Side-chain replacements in a nanobody designed against VapC

The starting design is a nanobody modelled against the bacterial ribonuclease VapC, where it rests its three CDR loops and part of its framework on a patch of helices and loops. Every structure and outcome here comes from computation, not from an assay.

Target sequence: MILVDTSVWIDVFRRQHPLDLESLVPFDEIVVCLPVVQEILQGIGDESSYRVARNALLAMPTIESSMDDGVFLEAAQLFRAARRAGLTVRSSIECLIAACALRHDIPVLHSDRDFTALAKISALKAQRVRPSRSS

Starting nanobody: QVQLQESGGGLVQPGSSLRLSCAASGFTFDKYYMHWVRQAPGKGPEWVSIITRSGSTTNYATSVKGRFSISRDNPSKTLYLQMNSLRPEDSAVYYCARLGPLFDDDGTPLSFLDYRGQGTQVTVSS

Computed backbone of the complex, before any changes:
């Protein structure tokens, strides 16, 4: 299983030069977490598109679907550990995503250097997406 | 120009099967994830199913899982929806759509439903 981060989903849904996710990971191994779902959905302005996207995303395998206090406490510790190590994490939501992945011992597929930084101070397995082509 | 043409709908009894088709033209069909969406009178659109570019992986709304099967034939640029064990609540206009951009990089409104056809009516009545 692999947790696909919002940064990758943005590239998949990009109008120009969309990322071919199927070439990078078997689609049946992909999971989401609720923070990723939230980040995708909050960017949709049209109500009809929002409803369709919401139902499609929530039909995907979801980890940490209950989001209890343990995941938030682990996310806080990740942020604190990065800061103590002199690393900048630009958003607390990346720490939530990382905590979801750590609690399930699965890698994060991403194109956001904050996950590379979090992998340096934790057991997080982070796989960075490389640009496939410019055309 | 992008065109999608749905066909295969009709009036059927509960428990019947139908196979919908969607003929695609004007774009590189095998470069797009495709999905089916349906809309009943007085309701908003409901996502039904999605299929990957190669056709290797599919997913379904809980309301149709186990009864509906999405498939594609990339050489003929055709998308299919096999609908079995039809119920009255499946009555709707069915649209095929290619996966559209969700995030705007030039100010254009976001749309998950990038280009869709006119739809095909499915009516299931007892």

Numbering is sequential along each chain and follows no antibody scheme. The binder's CDR2 gathers around target Glu22, hydrogen bonding to it through Thr52, Arg53, Ser54 and Ser56, with target Phe27 alongside. CDR3 covers target Phe13 and reaches Ile44 and Ser49, while the framework residues Val37, Pro45 and Trp47 lie against the helix carrying target Val52. Each round is compared with the reference, the best design so far.

Round 1 changes binder threonine 52 to arginine in CDR2, and the computed effect is negative for binding. Threonine hydrogen bonds to target Glu22 and fits against both it and Phe27. Arginine might seem a natural partner for glutamate, but the variant cannot be placed reliably on the target, so its contacts are unknown. The long side chain may simply lack room. Threonine stays.

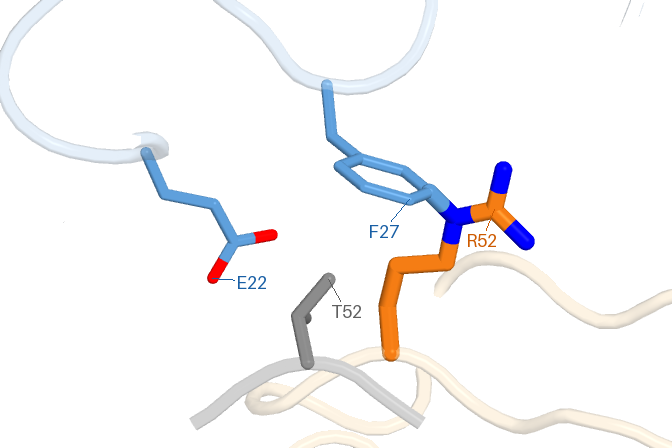
Threonine 52 to arginine beside target Glu22 and Phe27, with the old side chain gray, the new one orange and target residues blue. In every panel, a dashed line is a polar contact in that particular model; the text follows the consensus of the predictions, so the two can differ.

Round 2 engineers threonine 57 to tyrosine into CDR2, which is predicted to tighten binding. Threonine touches target Phe27 and Asp28, whereas tyrosine keeps only Phe27, plausibly offering it a better, aromatic partner. Elsewhere, binder Tyr33 gains contact with target Val12 and Phe13, and binder Asp105 forms a salt bridge with target Arg14, so some benefit may be indirect. This variant becomes the reference.

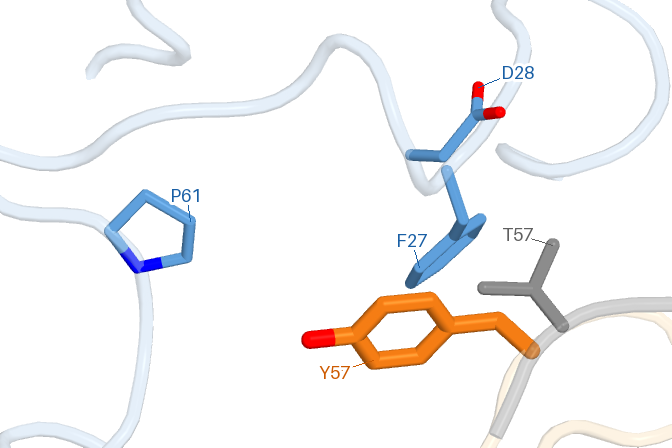
Threonine 57 to tyrosine, with target Phe27, Asp28 and Pro61.

Once round 3 changes histidine 35 to leucine in CDR1, predicted affinity is higher. Both side chains only graze target Val52, so direct contacts do not explain the gain. A nonpolar residue may be more comfortable than histidine near that hydrophobic side chain. Leu35 is carried forward.

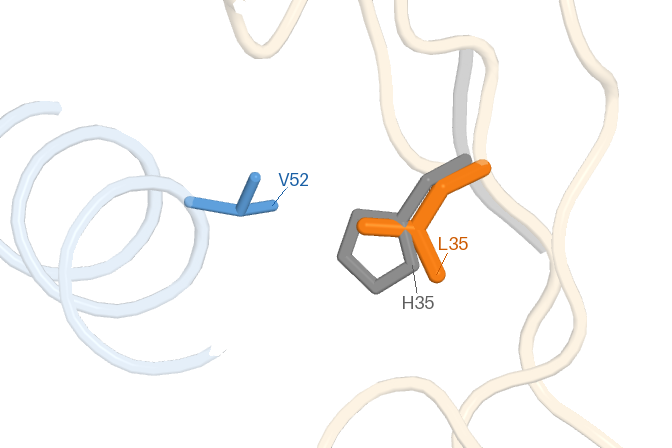
Histidine 35 to leucine, with target Val52.

In round 4, leucine 99 to glutamine in CDR3 is expected to leave the binder about as potent as the reference. Glutamine leans on target Phe13 as leucine does, perhaps through the methylene groups below its amide. A hydrogen bond from binder Ser111 to target Ser49 disappears at little apparent cost. The reference keeps leucine.

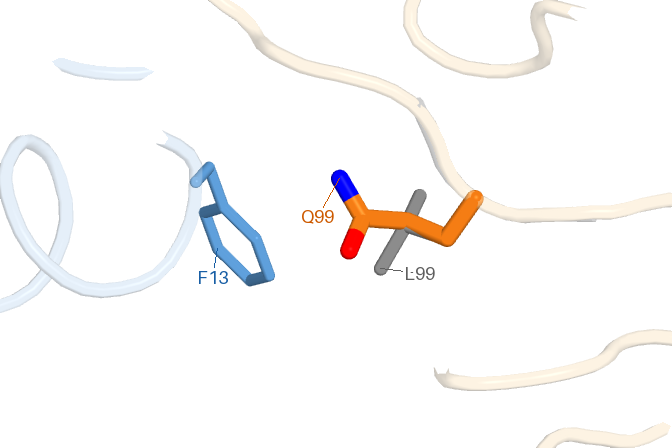
Leucine 99 to glutamine, with target Phe13.

Round 5 pairs leucine 99 to isoleucine with phenylalanine 112 to leucine, both in CDR3, and the computed result is positive for binding. Ile99 stays against target Phe13. Leu112 retains the contacts with target Ile44 and Ala53 and the backbone hydrogen bond to Ser49, while binder Leu113 takes over the packing against that serine. Both replacements keep nonpolar side chains on nonpolar surfaces, and this round alone cannot divide the credit. Both enter the reference.

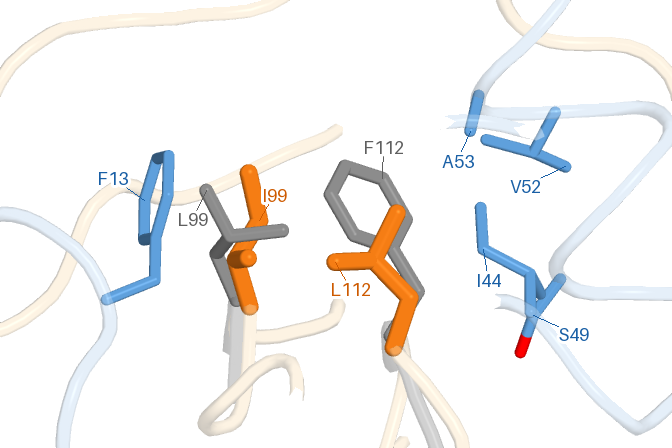
Leucine 99 to isoleucine and phenylalanine 112 to leucine, with target Phe13, Ile44, Ser49, Val52 and Ala53.

Introduced in round 6, leucine 112 to aspartate loosens modelled binding. Aspartate gives up target Ile44 and Ala53 and merely brushes Ser49, probably because a short, charged side chain suits this greasy patch poorly. Other CDR3 contacts shift too: binder Phe103 gains backbone hydrogen bonds with target Phe13 and Arg15, while binder Pro101 leaves target Arg14 and binder Leu113 leaves target Val52. The replacement is dropped.

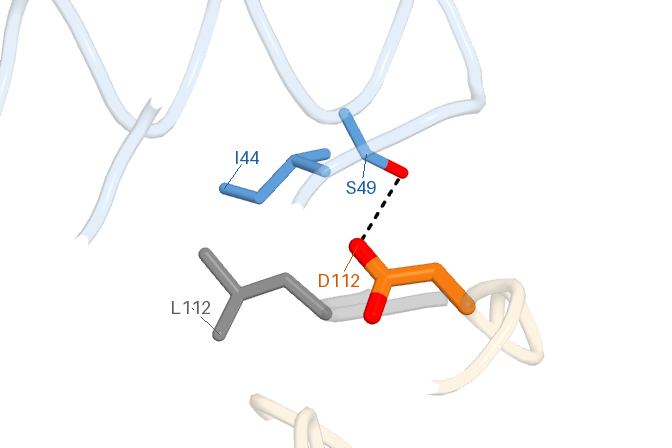
Leucine 112 to aspartate near target Ile44 and Ser49, with the old binder laid onto the new pose.

With glycine 100 to leucine in CDR3, in round 7, predicted affinity is far lower. Glycine lies just within reach of target Phe13, and leucine finds no lasting contact with the target. So small a contact hardly explains the loss; the loop may need glycine's size or backbone freedom to take its shape. Gly100 remains.

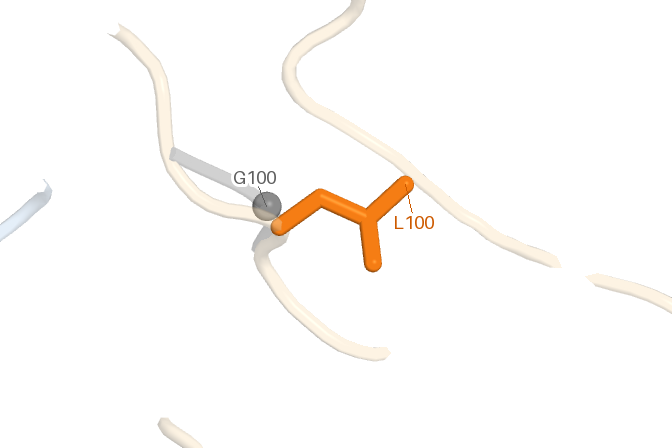
Glycine 100 to leucine, with no target residue close enough to be drawn.

Round 8 combines tyrosine 33 to isoleucine in CDR1 with threonine 52 to tyrosine, and is expected to render the binder much less potent. The ring of Tyr33 spans target Val12, Phe13 and Phe27, and the smaller isoleucine holds none of them. Tyr52 still meets target Glu22 and Phe27 but lacks threonine's hydrogen bond. Either loss could matter, and neither replacement is kept.

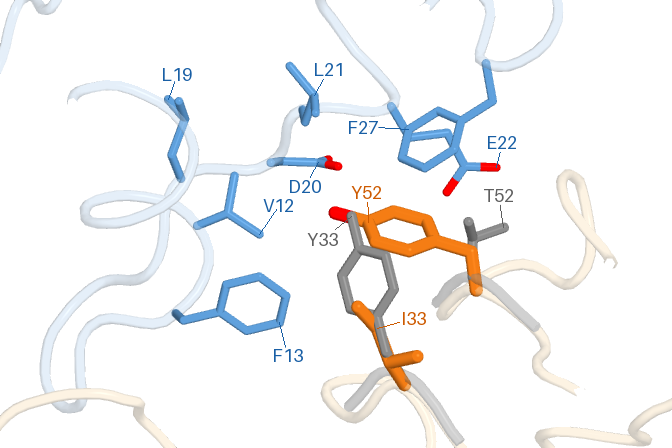
Tyrosine 33 to isoleucine and threonine 52 to tyrosine, with target residues including Val12, Phe13, Glu22 and Phe27.

Round 9 tests leucine 102 to alanine together with leucine 112 to aspartate, and the computed outcome is strongly negative for binding. In CDR3, Ala102 preserves the backbone hydrogen bond with target Phe13 but loses leucine's packing there, and Asp112 has no stable target partner. Binder Phe103 and Pro101 change contacts as in round 6. The drop exceeds that for aspartate alone, suggesting that the Leu102 side chain contributes. The reference stands.

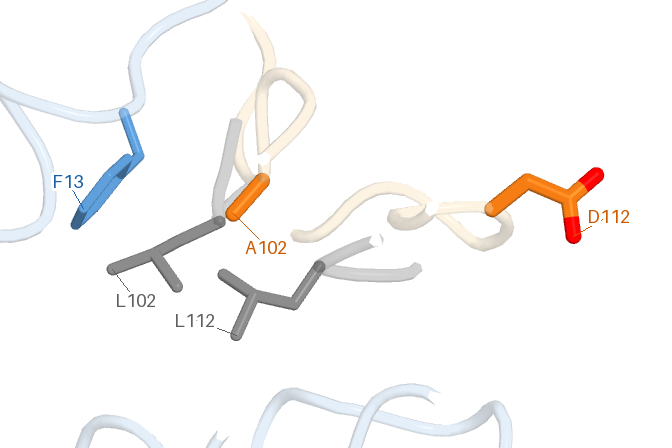
Leucine 102 to alanine and leucine 112 to aspartate, with target Phe13 and the old binder laid onto the new pose.

Built into the reference in round 10, threonine 52 to phenylalanine is predicted to loosen binding greatly. The ring touches target Glu22 and Phe27 but has no hydroxyl to offer the carboxylate. Binder Tyr33 loses target Phe27, and binder Leu113 loses its hold on target Ser49, although binder Ser56 and Leu112 respectively pick up contacts with those residues. Crowding and the missing hydrogen bond are likely causes. Thr52 is retained.

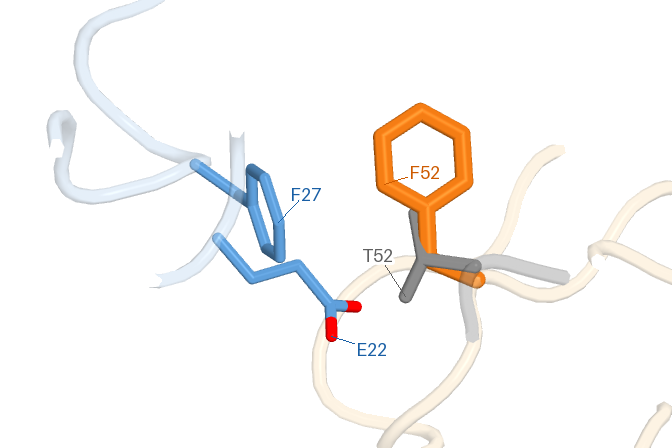
Threonine 52 to phenylalanine, with target Glu22 and Phe27.

Once round 11 changes serine 54 to lysine and asparagine 59 to tyrosine in CDR2, modelled affinity is much lower. Lys54 forms a salt bridge with target Asp20 and keeps the backbone hydrogen bond to Glu22, but serine's side-chain bond to that glutamate is gone. Tyr59 trades a hydrogen bond to the backbone of target Ala59 for contact with Phe27. Binder Arg53 and Tyr57 also gain contacts, yet these additions apparently cannot compensate. The two effects cannot be separated, and both replacements are discarded.

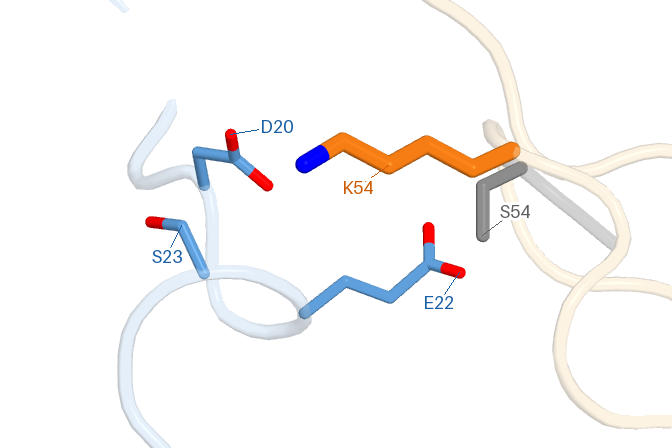
Serine 54 to lysine, with target Asp20, Glu22 and Ser23.

In round 12, returning leucine 112 to phenylalanine is expected to make the binder more potent. The larger ring may cover target Ile44 and Ala53 more fully, even though the backbone hydrogen bond from this position to target Ser49 is lost, as is the packing of binder Leu113 against that serine. Phe112 joins the reference, which now differs from the round 3 design only by Ile99. That points to isoleucine as the source of the gain in round 5.

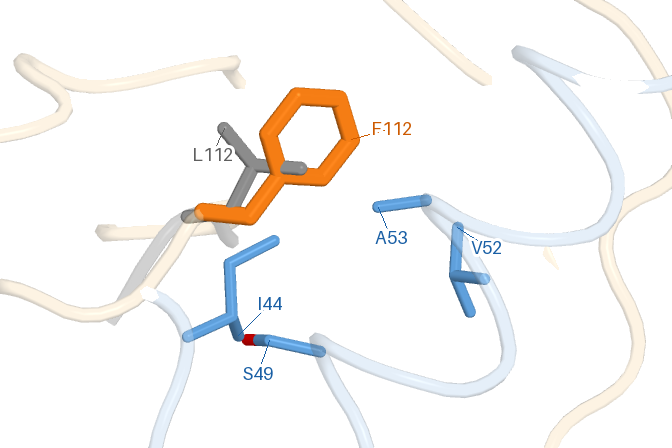
Leucine 112 to phenylalanine, with target Ile44, Ser49, Val52 and Ala53.

Round 13 changes serine 56 to glycine in CDR2, and the computed effect on binding is about flat. Serine's hydrogen bond to target Glu22 gives way to a glancing contact. With binder Thr52 and Ser54 also available to that glutamate, this hydroxyl may be dispensable. The reference keeps serine.

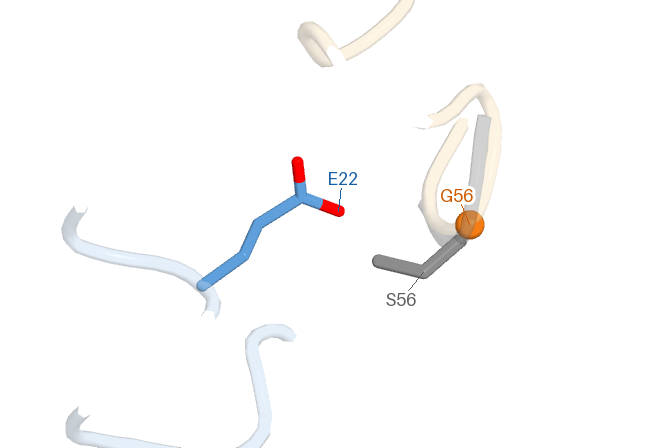
Serine 56 to glycine, with target Glu22.

Round 14 reverts leucine 35 to histidine, which sharply loosens predicted binding. Either residue again only skims target Val52, and the loss comes despite a new salt bridge between binder Asp104 and target Arg15. The contacts leave this unexplained, but it agrees with round 3. Leu35 stays.

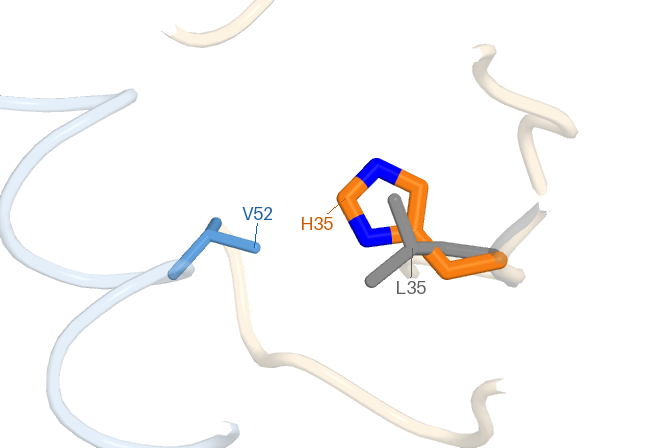
Leucine 35 to histidine, with target Val52.

With threonine 52 to methionine in round 15, expected affinity is lower. Methionine lies against target Glu22 and Phe27 without threonine's hydrogen bond, and a salt bridge gained between binder Arg53 and target Asp20 does not make up the difference. Like the other residues tried here, it may be too large for a site suited to a short, hydroxyl-bearing side chain. The reference is unchanged.

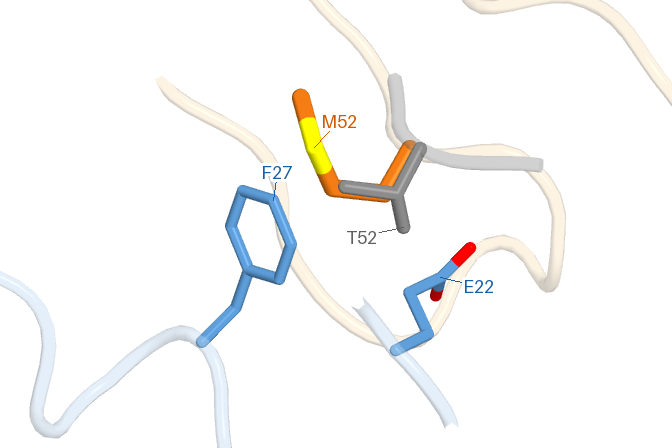
Threonine 52 to methionine, with target Glu22 and Phe27.

The best design overall is the one from round 12, which is predicted to bind far better than the start. It carries histidine 35 to leucine, threonine 57 to tyrosine and leucine 99 to isoleucine.

Final nanobody: QVQLQESGGGLVQPGSSLRLSCAASGFTFDKYYMLWVRQAPGKGPEWVSIITRSGSYTNYATSVKGRFSISRDNPSKTLYLQMNSLRPEDSAVYYCARIGPLFDDDGTPLSFLDYRGQGTQVTVSS

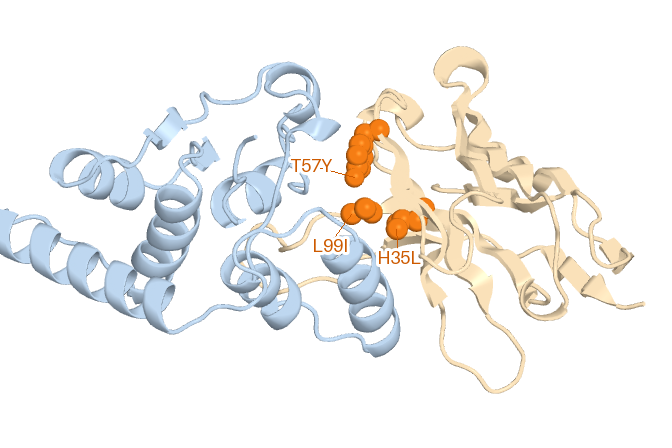
The whole final complex, with the target pale blue, the binder pale orange and the side chains that differ from the start as orange spheres.

Against this target, the predictions favor small hydrogen-bonding residues around Glu22 and hydrophobic cover for Phe13, Phe27, Ile44 and Ala53. On the binder, the polar role falls to Thr52 and probably Ser54, with Asn59 worth keeping for its bond to the target backbone and Ser56 more forgiving. The cover comes from aromatic rings at 33, 57 and 112 and from the branched side chains of Ile99 and Leu102. Leucine at 35 and glycine at 100 are also preferred, although they scarcely meet the target. The framework contacts around target Val52 persist but are untested. The predictions argue against bulk at 52 or 100, histidine at 35, aspartate at 112, and giving up established CDR2 hydrogen bonds in exchange for larger side chains.